The target is a SIR2-like domain-containing protein from unclassified candidate division Zixibacteria.

Target sequence, possibly a single domain: MQGQFFSVESFWQKLVEGIEKERDWRRMYVGPQLRWTDFIINILKKIGTDLGFEVAKEYFGIDVGYFTVDSKDRFDWNLDVAIEHENSDKTWMDEVCKLAHIAAQQKILIAYYNYLGAEESLESMLERAVERIKSRKYKTRPQSWVFIFGPTSVDINHSFKVFEYDAEIDEEARKLKGLEHKYPLKAA

Starting minibinder: SEELFERIERVLRRIRANGGGTPEEYDEIRRFTDNQPRDLQAFLKRALEQDPEVFDAMMDVLDRLA

The predicted pose of the binder on its target:
Amino acid sequence: MQGQFFSVESFWQKLVEGIEKERDWRRMYVGPQLRWTDFIINILKKIGTDLGFEVAKEYFGIDVGYFTVDSKDRFDWNLDVAIEHENSDKTWMDEVCKLAHIAAQQKILIAYYNYLGAEESLESMLERAVERIKSRKYKTRPQSWVFIFGPTSVDINHSFKVFEYDAEIDEEARKLKGLEHKYPLKAA
Amino acid sequence: SEELFERIERVLRRIRANGGGTPEEYDEIRRFTDNQPRDLQAFLKRALEQDPEVFDAMMDVLDRLA
């Protein structure tokens, strides 16, 4: 029930399937960022609905939220998953900070990394993100994090990478492991 | 450069017309994408605006090379 959706691999596969159903997805990726964002948001909403969640867009500034509601009391609801999609490779850390303050069982960040221009490695940036999560004064439980990073532009050498971090089990920046899905999901 | 982009377009069109390319043709595309990543970005944006069939042809080759 409330944990059934949280497999990182299952979620990633559903996202990939949703993207690949659209014949023009590569054109959307290269084209205007708003079109790509809307496309991804719609897929995320369908995933949540298909998994039996109540789904909200832009709830308290969160791009997509998956909720469960007690059938006997509509005021007894929980935000189970909070999802942010951030096109800018320069501002996704702000979304990490926002998600860190949200009471939800799982946090998902979908963001983009500029391999061509970045001076800091993605791994180093993720370690700093984990440190920001760990250094919060007030924490929520449980805390399961999924980071999904694609390249900011078509890059044959890089694809989407999926990382997970469990703040409850590991105080160090571990469990960051790549579930790489190189092209064909994303033209490189 | 404009000359390079036109050459890559011709290679892509030949690959599509023949239902596949020679090893030399695939190597040329690979070198283009590996050596000049910013040129690939510019090429794809130009192709999408000017001739989406060239864009699609490049995507097909990149799928094969992956």
């Amino acid at each position: 029930m409330q944990g059934q959706f949280f497999s990182v691999e299952s979620f990633w596969q559903k996202l990939v399937e949703g993207i690949e159903k659209e014949r023009d997805w590569r054109r959307m990726y290269v084209g205007p960022q708003l079109r790509w964002t809307d496309f991804i948001i719609n897929i995320l909403k369908k995933i949540g609905t298909d998994l039996g969640f109540e789904v909200a867009k832009e709830y308290f500034g969160i791009d997509v939220g998956y909720f469960t509601v007690d059938s006997k009391d509509r005021f007894d609801w929980n935000l189970d998953v909070a999802i942010e999609h951030e096109n800018s490779d320069k501002t996704w850390m702000d979304e990490v900070c926002k998600l860190a303050h949200i009471a939800a069982q799982q946090k998902i960040l979908i963001a983009y990394y500029n391999y061509l221009g970045a001076e800091e490695s993605l791994e180093s940036m993720l370690e700093r993100a984990v440190e920001r999560i760990k250094s919060r004064k007030y924490k929520t439980r449980p805390q399961s994090w999924v980071f999904i990073f694609g390249p900011t532009s078509v890059d044959i050498n890089h694809s989407f990478k999926v990382f997970e971090y469990d703040a409850e089990i590991d105080e160090e920046a571990r469990k960051l492991k790549g579930l790489e899905h190189k092209y064909p999901l994303k033209a490189a | 450069s404009e000359e390079l982009f036109e050459r890559i377009e011709r290679v892509l069109r030949r690959i599509r017309a023949n239902g596949g390319g020679t090893p030399e043709e695939y190597d040329e595309i690979r070198r283009f994408t590996d050596n000049q990543p910013r040129d690939l970005q510019a090429f794809l944006k130009r192709a999408l605006e000017q001739d989406p069939e060239v864009f699609d042809a490049m995507m097909d080759v990149l799928d094969r090379l992956a």

All structures here are computed, and every binding outcome is a prediction drawn from them rather than a measurement.

The first mutant is Met59Phe, in helix 4 of the binder, where methionine rests against the target's Arg26. Predicted binding worsens sharply relative to the parent sequence, the best design so far. The mutant cannot be placed reliably on the target, perhaps because a rigid ring fits poorly where a slender, flexible chain lay.

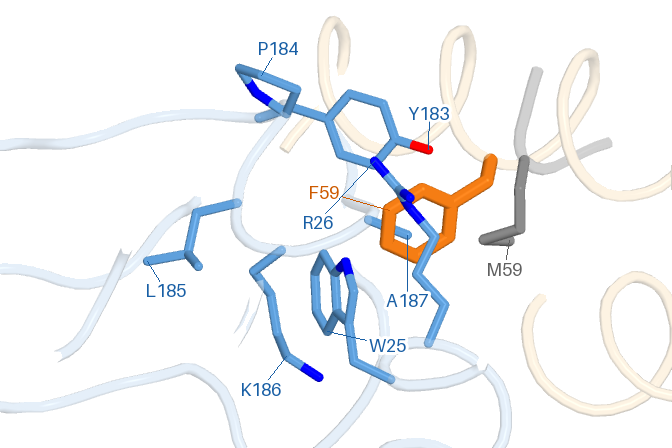
Met59Phe is overlaid on the parent's pose near target Arg26 and Tyr183, with the old side chain gray, the new one orange and target residues blue. In every panel, a dashed line is a polar contact in that particular model; some don't hold up in repeat predictions, and the text doesn't count them.

Phe55Tyr alters a helix 4 ring that lies against Arg26, Arg27 and Val30 of the target. This mutant is expected to bind far less strongly than the parent sequence, and its position on the target is uncertain. Tyrosine adds only a hydroxyl, which may lack room or a hydrogen-bonding partner among valine and the nonpolar stems of the arginines.

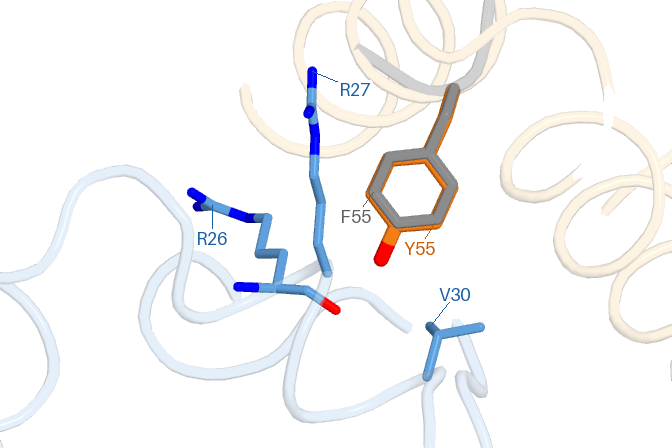
Phe55Tyr is overlaid on the parent's pose beside target Arg26, Arg27 and Val30.

Met59Asp returns to the methionine that meets the target's Arg26. The edit strongly disfavors predicted binding, and no dependable complex emerges. Although an acid might seem a natural partner for arginine, aspartate is short and costly to shield from water. Taken with the phenylalanine result, this suggests a need for a long, pliable, nonpolar side chain.

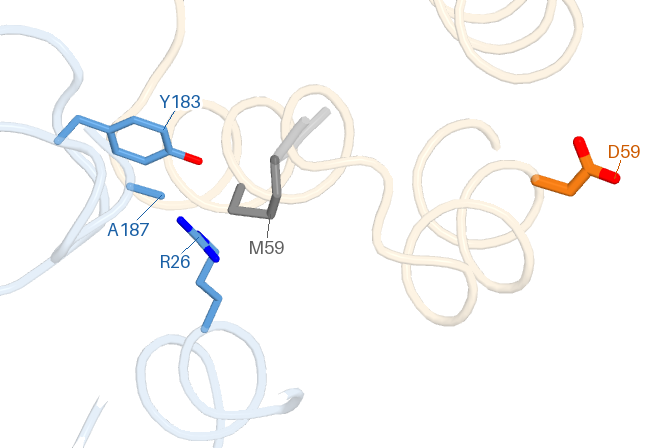
Met59Asp is overlaid on the parent's pose near target Arg26, Tyr183 and Ala187.

Leu48Gln replaces a helix 3 leucine that nestles against the target's Arg27 and Val30. The mutant loses much of its predicted affinity and has no well-defined binding mode. A polar amide is probably a poor substitute for hydrocarbon on this patch, which the binder's Phe55 also covers.

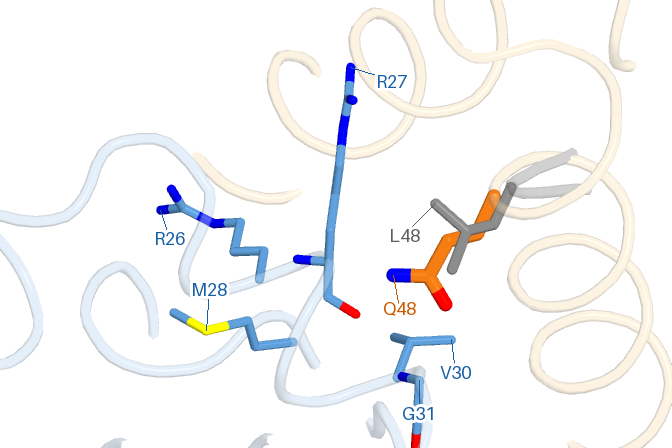
Leu48Gln is overlaid on the parent's pose by target Arg27 and Val30.

Leu40Phe enlarges a helix 3 residue that only grazes the target's Val154. Modelled engagement improves, and the mutant becomes the parent sequence. Phenylalanine brushes both Val154 and Asp155 of the target. Such light contact explains little, though the ring may fill space at the edge of the interface or steady the binder's own helices.

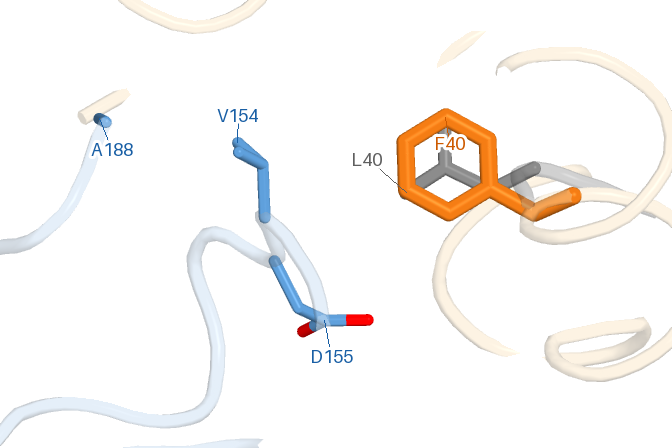
Leu40Phe is shown beside target Val154 and Asp155.

Pro37Lys changes a helix 3 proline that sits against Leu116 in a target loop. Predicted binding is much worse, and the mutant finds no trustworthy placement. Lysine trades a compact nonpolar ring for a long charged chain and frees the backbone, either of which could unsettle the contact with leucine.

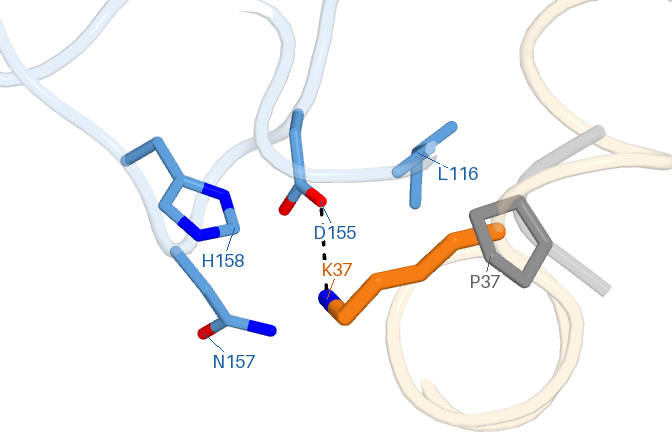
Pro37Lys is shown with target Leu116, Asp155 and Asn157.

Val11Leu lies in helix 1, where valine makes no consistent contact with the target. The mutant is expected to bind more strongly than the parent sequence, so the edit is carried forward alongside Leu40Phe. Leucine also stays clear of the target, leaving the gain unexplained by contacts. Its greater helix propensity or better packing within the binder may be responsible.

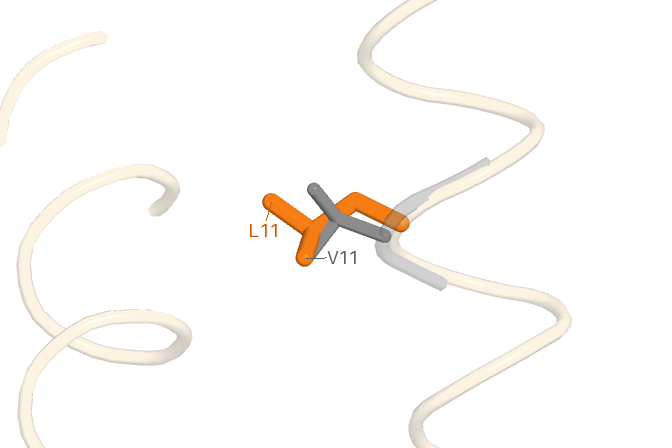
Val11Leu is shown with no target residue near enough to draw.

Arg30Phe replaces a helix 2 arginine that lightly contacts the target's Ile156. The edit heavily disfavors binding in the prediction, and the complex becomes uncertain. So faint a contact hardly accounts for the loss. The arginine's charge or flexibility may matter to the binder's own surface.

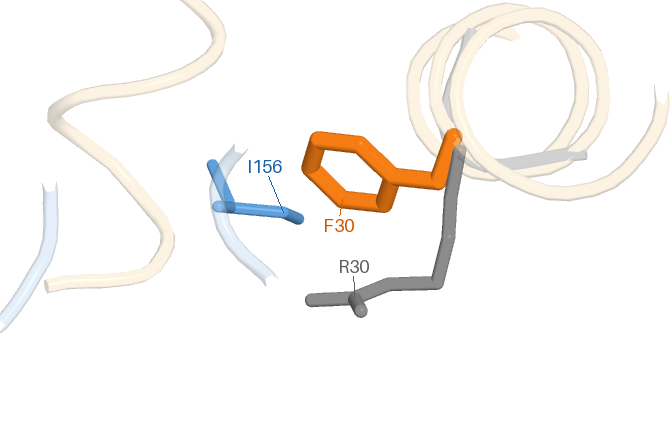
Arg30Phe is overlaid on the parent's pose near target Ile156.

Arg38Leu shortens a helix 3 side chain that leans on the target's Leu116. The mutant suffers a large drop in computed affinity. The new leucine scarcely reaches Leu116, and the binder's Gln41 exchanges its hydrogen bond to target Tyr115 for one to the backbone of target Val154. Arginine's reach seems to help hold this region in register, which a more hydrophobic residue does not guarantee.

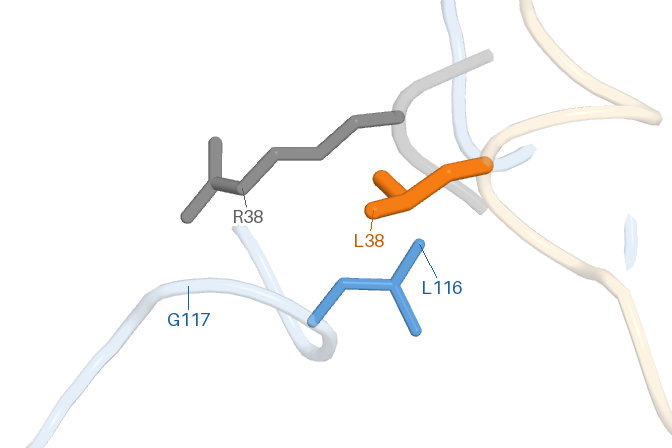
Arg38Leu is shown beside target Leu116 and Gly117.

Phe40Ala removes the recently introduced ring, which skims the target's Val154 and Asp155. Predicted engagement falls far below that of the parent sequence, with no reliable docking arrangement. Phenylalanine outperforms both leucine and alanine here, so nonpolar bulk probably supports the binding surface even while making little direct contact.

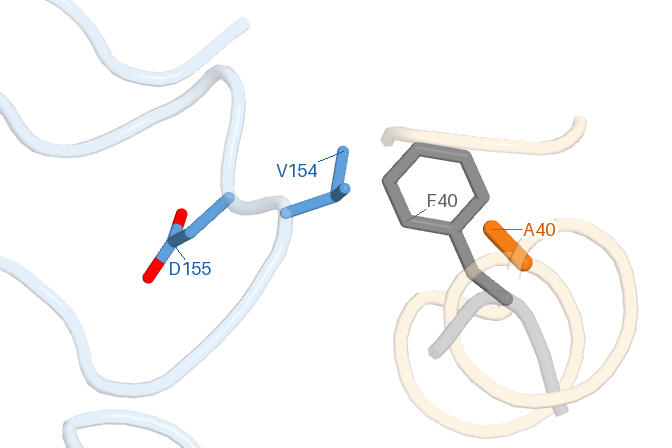
Phe40Ala is shown near target Val154 and Asp155.

Pro52Tyr changes a helix 4 proline in marginal contact with the target's Arg27. Predicted binding deteriorates greatly, and the mutant's placement is unresolved. The old contact offers little explanation. Proline often suits the start of a helix, and may set the path of the one that carries the binder's Phe55 and Met59.

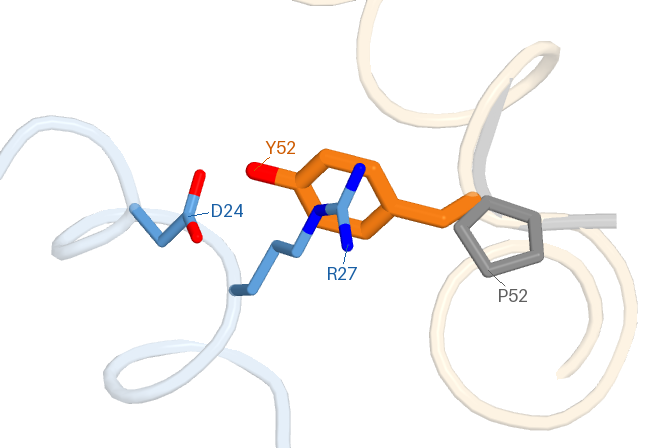
Pro52Tyr is overlaid on the parent's pose near target Asp24 and Arg27.

Asp63Ser replaces a helix 4 aspartate that forms a salt bridge with the target's Arg26. The mutant is predicted to bind much more weakly than the parent sequence and settles into no convincing pose. Short, neutral serine cannot supply the countercharge, which suggests that this ion pair helps anchor the helix.

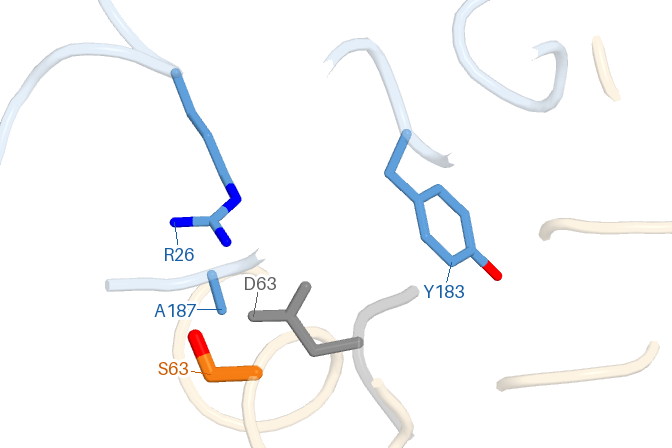
Asp63Ser is shown with target Arg26, Tyr183 and Ala187.

Thr33Gln lengthens a helix 2 residue that just reaches the target's Asp155. The edit favors predicted binding and joins the parent sequence. Glutamine lies against Asp155 and hydrogen-bonds to the backbone of target Ile156, so its extra length probably brings a polar group within range of the loop. The gain comes even though the binder's Asp34 now sits near the like charge of Asp155.

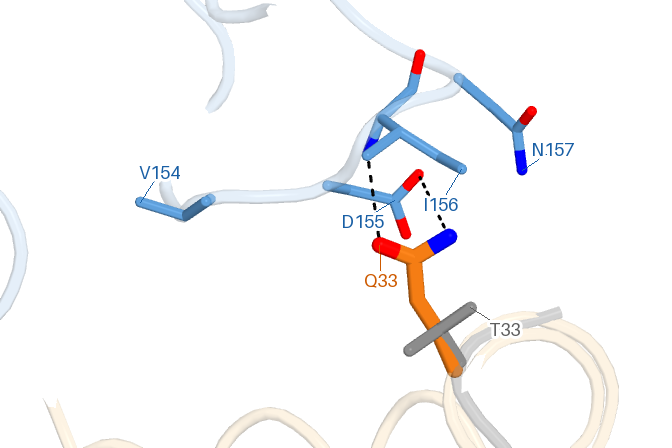
Thr33Gln is shown against target Val154, Asp155, Ile156 and Asn157.

Pro37Ile revisits the proline resting on the target's Leu116. The mutant gives up a great deal of predicted affinity. Isoleucine preserves the Leu116 contact, but the binder's Gln41 loses its hydrogen bond to target Tyr115, as it does with Arg38Leu. Since lysine also fares badly at position 37, proline's compact shape or backbone constraint seems to matter beyond simple hydrophobicity.

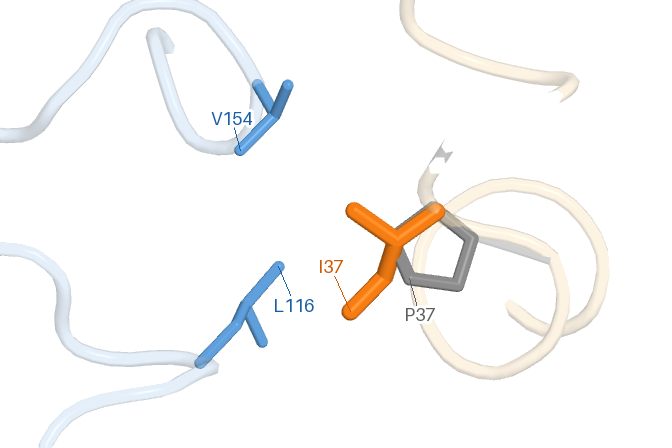
Pro37Ile is shown near target Leu116 and Val154, with the parent binder overlaid on the new pose.

Arg64Thr alters a helix 4 residue with no persistent target contact. Modelled engagement is comparable to that of the parent sequence, which is retained. Threonine makes no lasting contact either, so this position probably faces solvent and can spare its charge.

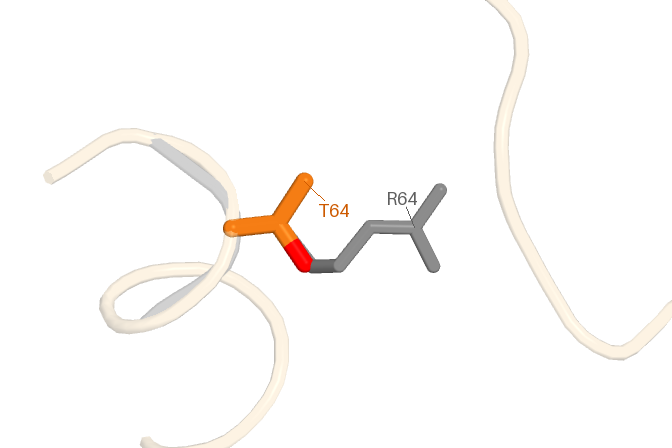
Arg64Thr is shown with no target residue within drawing range.

Gln33Leu replaces the helix 2 glutamine that contacts the target's Asp155 and bonds to its Ile156 backbone. Predicted binding worsens markedly, and no credible complex is found. Leucine cannot make that hydrogen bond and would put hydrocarbon beside an acid. With threonine also inferior to glutamine, the site appears to reward both polarity and reach.

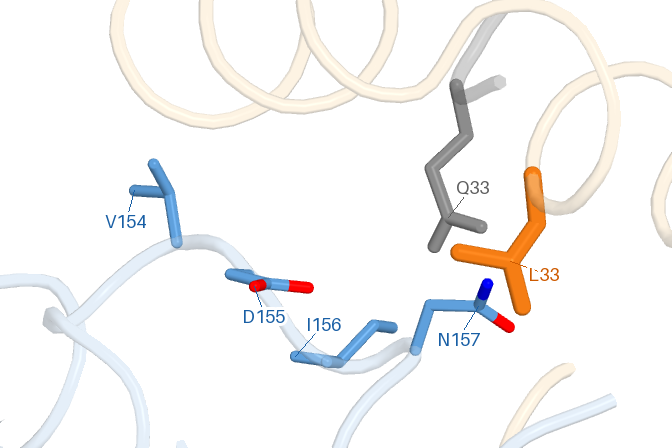
Gln33Leu is shown beside target Asp155, Ile156 and Asn157.

The best design is therefore Val11Leu + Thr33Gln + Leu40Phe. Its predicted binding is far better than that of the starting minibinder, and its interface is modelled with confidence.

Final sequence: SEELFERIERLLRRIRANGGGTPEEYDEIRRFQDNQPRDFQAFLKRALEQDPEVFDAMMDVLDRLA

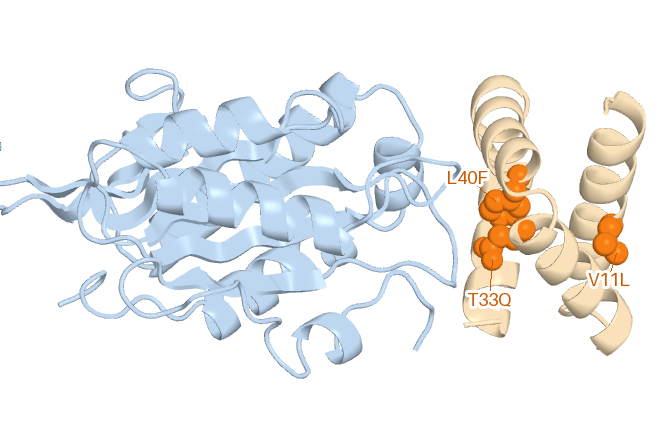
The whole final complex shows the target in pale blue and the binder in pale orange, with the side chains that differ from the start as orange spheres.

On the target helix bearing Arg26, Arg27 and Val30, the predictions favor nonpolar cover bordered by acids. The binder's Leu48, Phe55 and flexible Met59 provide that cover, while its Asp63 pairs with Arg26. Binder Leu44 on Val30 and the salt bridge from binder Asp56 to Arg27 complete the patch, although neither is tested by an edit.

Along the target loop from Ser153 to Asn157, the predictions favor a long polar side chain at binder position 33 to reach the backbone, and a bulky nonpolar one at position 40. The binder's Leu62 and Leu65, also untested, meet target Ile156. At the target's Tyr115 and Leu116, the preferred arrangement keeps binder Pro37 and Arg38, with Gln41 hydrogen-bonded to the tyrosine.

Away from the main contacts, the predictions favor leucine at binder position 11, retain Arg30 and Pro52, and tolerate threonine at 64. They argue against added polarity at 48, 55 or 59, a rigid ring at 59, loss of the acid at 63, a small residue at 40, and hydrophobic replacements at 33 or 38.